Engineer: What surface does this nanobody cover on its target, the heavy metal resistance protein CzcR from Hyphomicrobiales?

The target sequence is MLRDENERLRARIDELEHALFRDVSLPIEWRLTVQEARVFGVLVTRSLATRTAILAALYDDLGRDQAEAKIADVFVCKIRKKLKPFGIEIHTRWGEGWYLDEDQRESLRQMLWRPQT

The starting nanobody is QVQLVESGGGLVQPGGSLRLSCAASGFSWSAYAMNWVRQPPGKGLEWVSGIQNFVNETTYADSVEGRFTIIRDNDKKMVYLQMTSLKTEDTAVYYCAREERRRRRRRRRRLIVEGQGTQVTVSS

Co-folded model of the target and the binder:
Amino acid sequence: MLRDENERLRARIDELEHALFRDVSLPIEWRLTVQEARVFGVLVTRSLATRTAILAALYDDLGRDQAEAKIADVFVCKIRKKLKPFGIEIHTRWGEGWYLDEDQRESLRQMLWRPQT
Amino acid sequence: QVQLVESGGGLVQPGGSLRLSCAASGFSWSAYAMNWVRQPPGKGLEWVSGIQNFVNETTYADSVEGRFTIIRDNDKKMVYLQMTSLKTEDTAVYYCAREERRRRRRRRRRLIVEGQGTQVTVSS
């Protein structure tokens, strides 16, 4: 019971953080498109970006056609190529999804959501 | 085990050039900004140059700007310091340092010096 509530709260936190990520300005030199930035947001805000989570981020909402299952792989591939020169590595967890190294993910979060002081 | 190994130092005349290298291993290298610091004879550590992770941003101390270039190779996990127009005041032991990630509290960044350094001597 406590485990189930913890999992629900974690999922809700992830969803809220991803929504807030939409307002974060990414470095222009990464040259990510709007949709690529949405997918990158899933990678940064979650410890594991599942195919379902990526497709949900690409699928804008009401009445829109669902993206093909393979399109998540295409976007991750594009993002991986664009970000590799900057030392950002996207790892594959076969059968589950994609992830950033935790130290790298935390450093990206600190850089992108840097407090104004 | 974190390791930073500096090399490429030596004895050069004023106006000469050197390229220092820093080989890194044992940590999530791309998650850290990297820096060069130096220790002149009988003095404390002096920051020389820094290079950010994830973006193309470099910074330099006023005393070396225009003469030194910091370079980062993410694939080889190497940082270089290309030095030109060397002056006698550039004589020092040079260290590379990773920048400790910012803590939740608003403390300043700390540089972590972990290698033995490499000696640069500029003398006529």

Analyst: It covers a patch of helices and loops. The target's Pro27, Trp30, Phe86, Ile88, Leu108 and Met111 supply nonpolar surface, Gln104, Ser107 and Gln110 are polar, and Glu29, Glu89, Asp101, Asp103 and Glu106 carry negative charge. Numbering runs sequentially along each chain, with no antibody scheme. All structures and effects here come from computer modelling of the interface, not from measurement. Each candidate is compared with its parent, the best design up to that point.

Engineer: What does V55T do in the binder?

Analyst: It is predicted to weaken binding. Val55 rests against the target's Pro27 and Glu29. Threonine has nearly the same shape but trades a methyl for a hydroxyl, which may suit the proline ring less well. That is an inference, since the candidate has no reliable modelled placement.

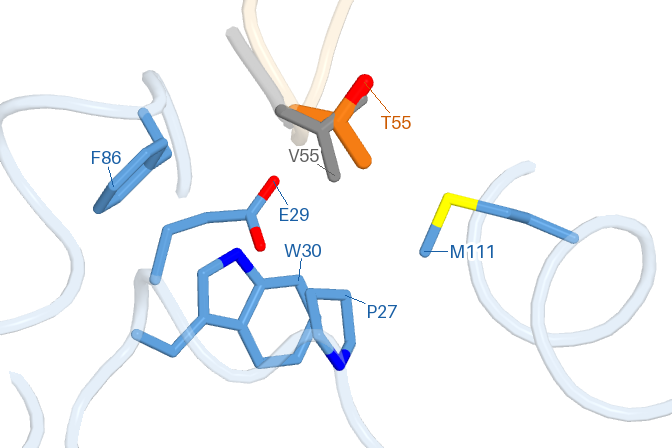
V55T is shown near the target's Pro27 and Glu29, with the old side chain gray, the new one orange and target residues blue. The close-ups each come from a single predicted structure, whose polar contacts are dashed; some don't hold up in repeat predictions, and the text doesn't count them.

Engineer: How about S28R?

Analyst: That candidate ranks far lower. The binder's Ser28 hydrogen-bonds to the target's Asp101 and lies against its Asp103. Arginine might seem a natural partner for those acids, but the complex becomes too uncertain to interpret. Possibly the long side chain cannot fit where serine does.

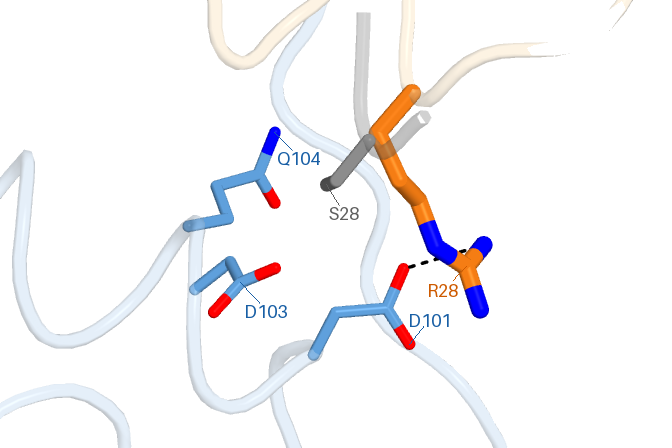
S28R is shown with the target's Asp101, Asp103 and Gln104.

Engineer: What happens with Y32N?

Analyst: The predicted effect is negative. Neither tyrosine nor asparagine holds a steady target contact here, but the binder's Ser28 loses its hydrogen bond to the target's Asp101. The aromatic ring may help support the loop that carries both binder residues.

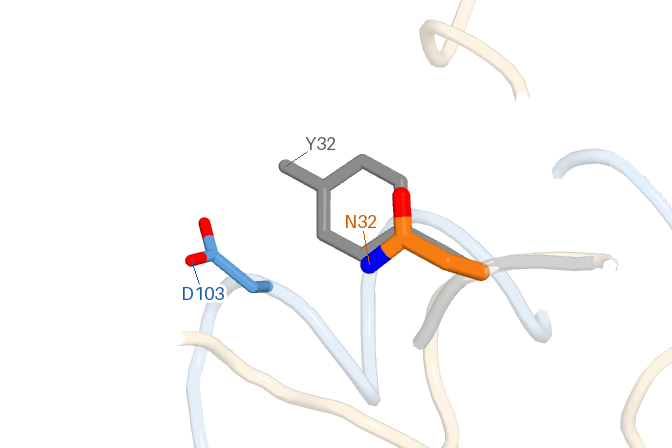
Y32N appears beside the target's Asp103.

Engineer: And A31T?

Analyst: Predicted binding is about the same, so the parent stays. Ala31 touches the target's Asp103 and Gln104, and its backbone hydrogen-bonds to Ser107. Threonine touches the same residues without that bond. Meanwhile, the binder's Ser28 loses its target contacts, and Ser30 loses its bond to the target's Gly87. The extra bulk may gain about as much as it disturbs.

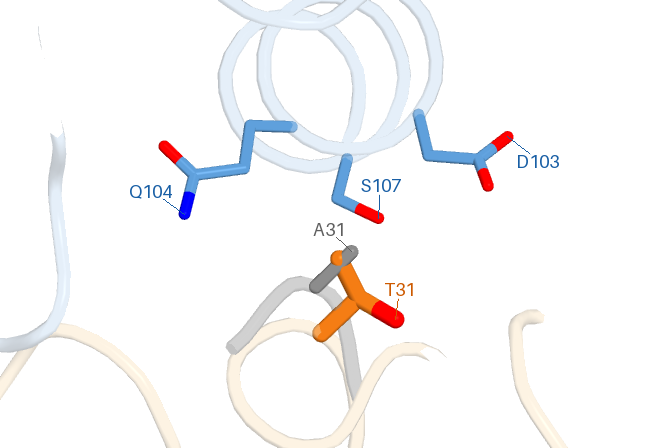
A31T is drawn with the target's Asp103, Gln104 and Ser107.

Engineer: How does S30N fare?

Analyst: It is predicted to improve binding and becomes the parent. Like serine, the binder's Asn30 sits against the target's Gly87 and hydrogen-bonds to its backbone, which is accessible because glycine has no side chain. Serine's bond to the target's Gln104 disappears, so the contacts do not explain the gain.

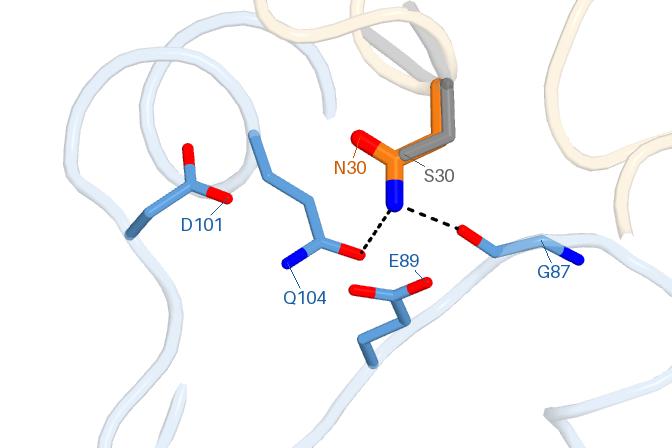
S30N is shown among the target's Gly87, Glu89, Asp101 and Gln104.

Engineer: What about R101L?

Analyst: This candidate is predicted to bind better, and the mutation is carried forward with S30N. The binder's Arg101 forms a salt bridge with the target's Asp103 and touches Ser107. Leucine gives up the bridge and lies along the target helix at Glu106 and Ser107. Elsewhere, the binder's Tyr32 gains a hydrogen bond to Asp103, while Ala31 and Phe54 gain contact with the target's Gln104 and Gly87, respectively. A closer overall fit plausibly outweighs the lost charge pair.

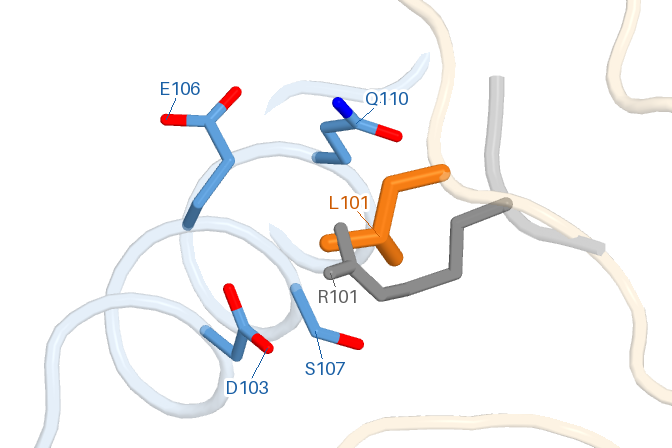
R101L appears with the target's Asp103, Glu106, Ser107 and Gln110.

Engineer: What comes of N30G/F54L?

Analyst: The pair is predicted to impair binding severely. The binder's Phe54 nestles among the target's Gly87, Ile88, Gln104, Ser107, Leu108 and Met111. Of those, leucine reaches only Ile88, Leu108 and Met111, and its backbone keeps a hydrogen bond to the target's Trp30 but loses the one to Phe86. The binder's Gly30 gives up Gly87 for a backbone bond to Gln104. A less completely filled pocket is a plausible cause, but the mutations' effects cannot be separated.

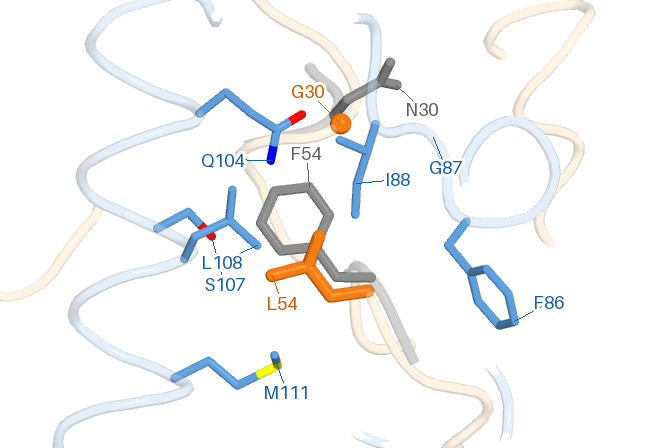
N30G/F54L is shown with target residues including Gly87, Ile88, Gln104, Leu108 and Met111.

Engineer: And F54G/V55L?

Analyst: It ranks far below the parent, with no dependable binding arrangement. Glycine removes the ring that contacts the target's Ile88, Leu108 and Met111, while leucine enlarges the side chain beside the target's Pro27. Losing the ring looks like the greater disruption, though this pair alone cannot establish that.

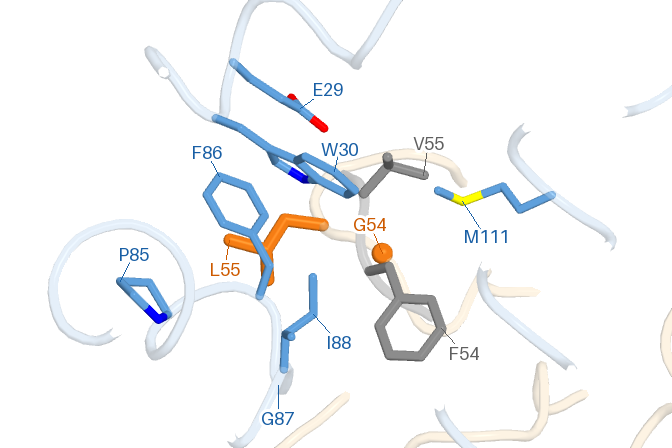
F54G/V55L is laid onto the parent's pose near the target's Glu29, Trp30, Phe86, Ile88 and Met111.

Engineer: What is the effect of S28D/N30D?

Analyst: It is predicted to weaken binding greatly. In the parent, Ser28 bonds to the target's Asp101 and Asn30 to the backbone of its Gly87. The candidate cannot be placed with confidence, but it adds negative charges to a loop facing the target's Glu89, Asp101 and Asp103, so repulsion is a reasonable inference.

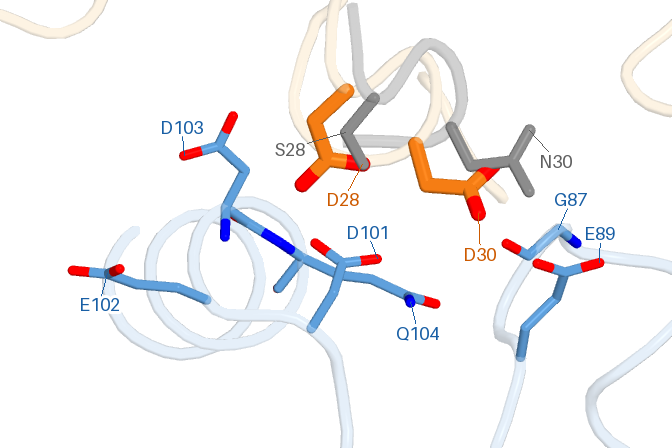
S28D/N30D is overlaid on the parent's pose with the target's Gly87, Glu89, Asp101 and Asp103.

Engineer: How does N53A compare?

Analyst: It ranks about level with the parent and is not kept. The binder's Asn53 hydrogen-bonds to the target's Ser107, whereas alanine only grazes Met111. The binder's Phe54 also loses its backbone bond to the target's Phe86 and its contact with Gly87. These interactions appear dispensable here, perhaps because a hydrogen bond at an interface often just replaces one with water.

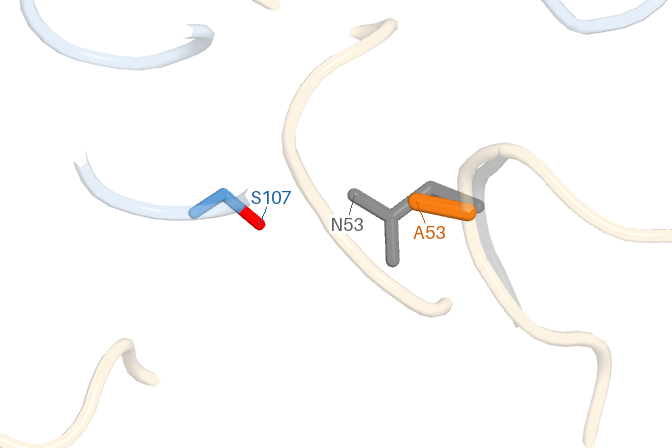
N53A is drawn beside the target's Ser107.

Engineer: What about F54L/L101H?

Analyst: The predicted effect is strongly negative, and the new contacts are too uncertain to read. Leucine replaces the ring beside the target's Ile88 and Leu108, and a more polar histidine replaces the leucine against its Glu106 and Ser107. Both candidates containing F54L fall sharply, which casts suspicion on that mutation without isolating it.

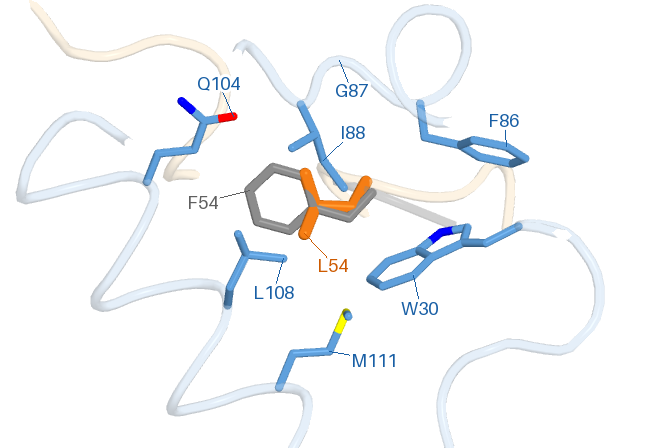
F54L is laid onto the parent's pose among the target's Trp30, Phe86, Ile88, Leu108 and Met111.

Engineer: And F54G by itself?

Analyst: It is predicted to bind far worse, with no trustworthy placement on the target. This time the loss belongs to binder position 54 alone. Glycine could in principle make the same backbone hydrogen bonds, so the likely cost is the vacated nonpolar pocket, perhaps together with a floppier loop.

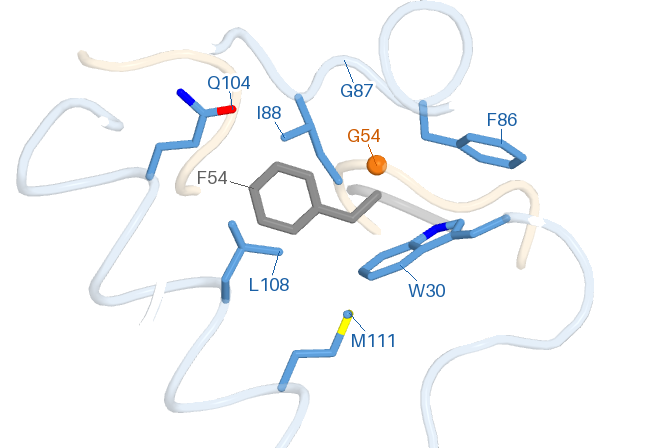
F54G is overlaid on the parent's pose with the target's Trp30, Ile88, Leu108 and Met111.

Engineer: Where does N53G/V55I land?

Analyst: It ranks much lower. The parent's Asn53 bonds to the target's Ser107 and its Val55 meets Pro27, but the candidate's position is unresolved. Since alanine is tolerated at binder position 53, losing the asparagine's bond is unlikely to be the whole explanation. Glycine's flexibility, isoleucine's bulk or both may unsettle Phe54 between them.

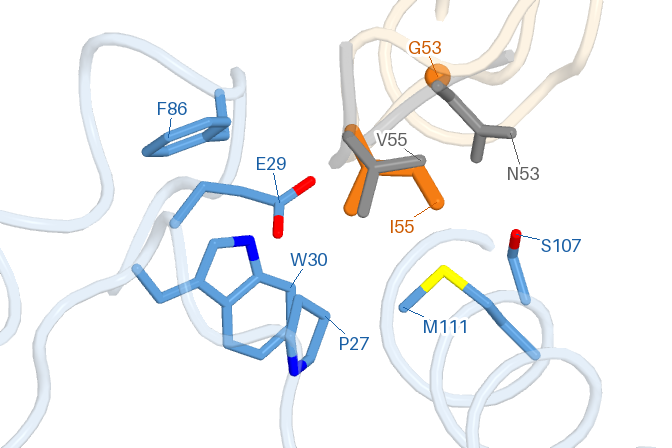
N53G/V55I appears with the target's Pro27, Glu29, Ser107 and Met111.

Engineer: What does V55L/L101P do?

Analyst: It is predicted to impair binding heavily. Leu55 keeps contact with the target's Pro27 and adds Met111, but Pro101 loses the target's Glu106 and only brushes Ser107. Hydrogen bonds from the binder's Tyr32 to the target's Asp103, and from the Asn56 backbone to the target's Glu29, also vanish. Proline may distort its loop and the larger leucine may shift its neighbours, so either could contribute.

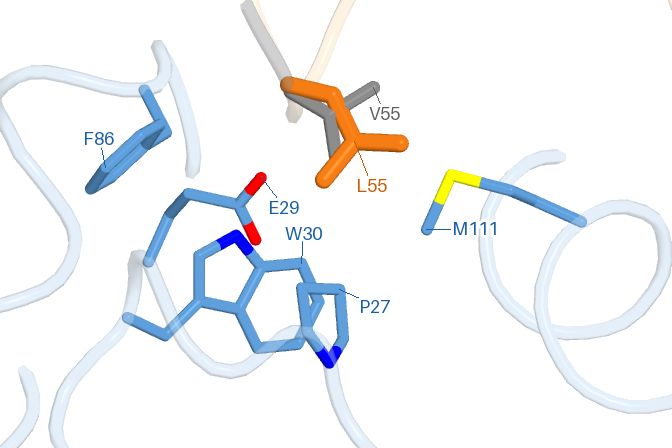
V55L is shown with the target's Pro27, Glu29, Trp30, Phe86 and Met111.

Engineer: How about W29F/N53A?

Analyst: This pair is predicted to strengthen binding, and it becomes the parent. Neither tryptophan nor phenylalanine at binder position 29 touches the target steadily, and Ala53 again exchanges the Ser107 bond for a faint contact with Met111. The binder's Tyr32 now also leans on the target's Asp103, and Asn56 adds a hydrogen bond to the target's Glu29, although Phe54 loses its backbone bond to Phe86. Because N53A alone is neutral, the gain points to W29F, by itself or in combination. It may act indirectly through loop shape.

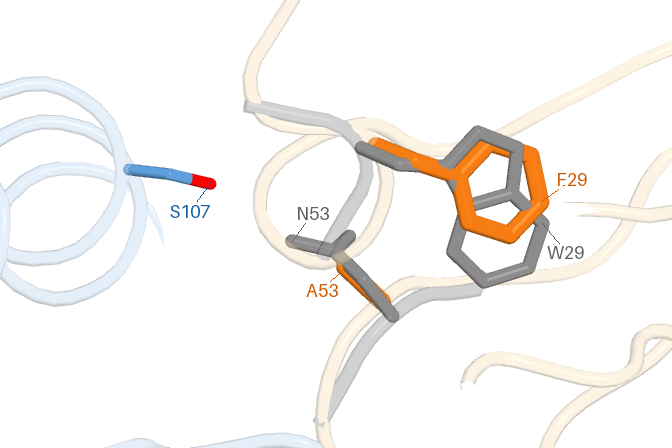
W29F/N53A is drawn with the target's Ser107.

Engineer: What happens with F54N?

Analyst: It ranks far lower than the new parent. The binder's Phe54 sits against the target's Ile88, Gln104, Ser107, Leu108 and Met111, while the asparagine candidate settles into no reliable arrangement. A small polar amide probably cannot fill this largely nonpolar pocket, which agrees with the losses seen with glycine and leucine.

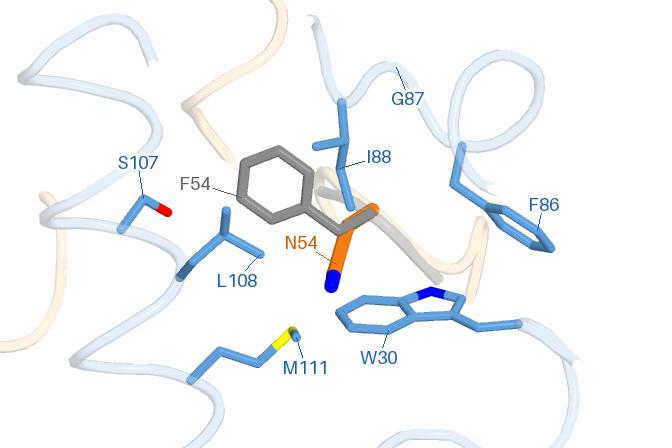
F54N is laid onto the parent's pose among the target's Trp30, Phe86, Ile88, Leu108 and Met111.

Engineer: And S28T/N30G?

Analyst: That candidate is predicted to bind worse. Thr28 preserves the hydrogen bond to the target's Asp101 but rests against that residue instead of Asp103. In this parent, Asn30 bonds to the target's Gly87 backbone and to Glu89, whereas glycine merely skims Gly87 and Gln104. The binder's Val55 also loses contact with the target's Met111. The missing asparagine bonds could explain the drop, but threonine may share responsibility.

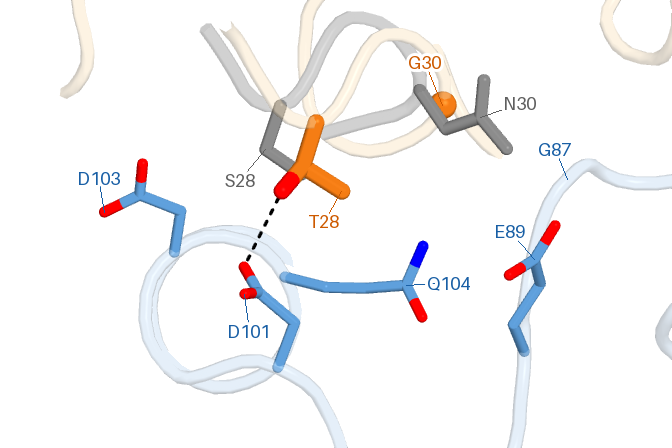
S28T/N30G is shown with the target's Gly87, Glu89, Asp101, Asp103 and Gln104.

Engineer: Which design ranks highest overall?

Analyst: The one carrying W29F/S30N/N53A/R101L. It is predicted to bind far better than the start, with moderate confidence in the modelled interface.

Its sequence is QVQLVESGGGLVQPGGSLRLSCAASGFSFNAYAMNWVRQPPGKGLEWVSGIQAFVNETTYADSVEGRFTIIRDNDKKMVYLQMTSLKTEDTAVYYCAREELRRRRRRRRRLIVEGQGTQVTVSS

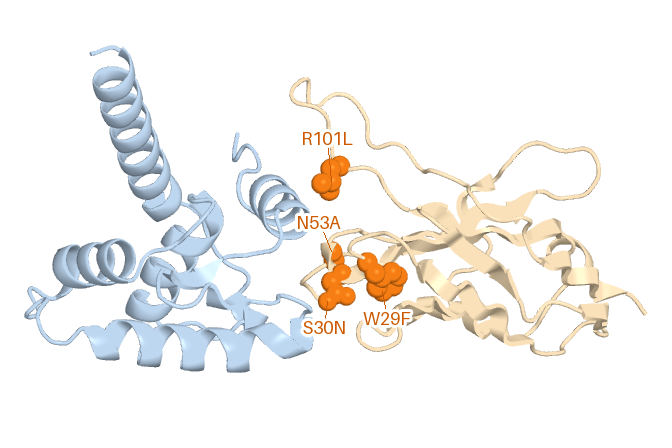
The whole complex is shown with the target pale blue, the binder pale orange and the W29F/S30N/N53A/R101L side chains as orange spheres.

Engineer: So what does this target want from a binder?

Analyst: Above all, the predictions favor phenylalanine at binder position 54, filling the pocket formed by the target's Ile88, Leu108 and Met111. Beside it they favor a compact, nonpolar Val55 against the target's Pro27, with the binder's Asn56 bonding to the target's Glu29. Binder position 53 accepts asparagine or alanine.

Along the acidic edge, they favor neutral hydrogen-bond donors: the binder's Ser28 for the target's Asp101, its Asn30 for the target's Gly87 backbone and Glu89, and its Tyr32 for the target's Asp103. Leucine at binder position 101 suits the target helix better than arginine, and phenylalanine at 29 may help indirectly.

They disfavor smaller or polar side chains at binder position 54, threonine at 55, arginine at 28, asparagine at 32, and paired acids at 28 and 30. Glycine at 30 or 53, larger residues at 55, and histidine or proline at 101 also appear only in lower-ranked candidates, though always alongside another mutation.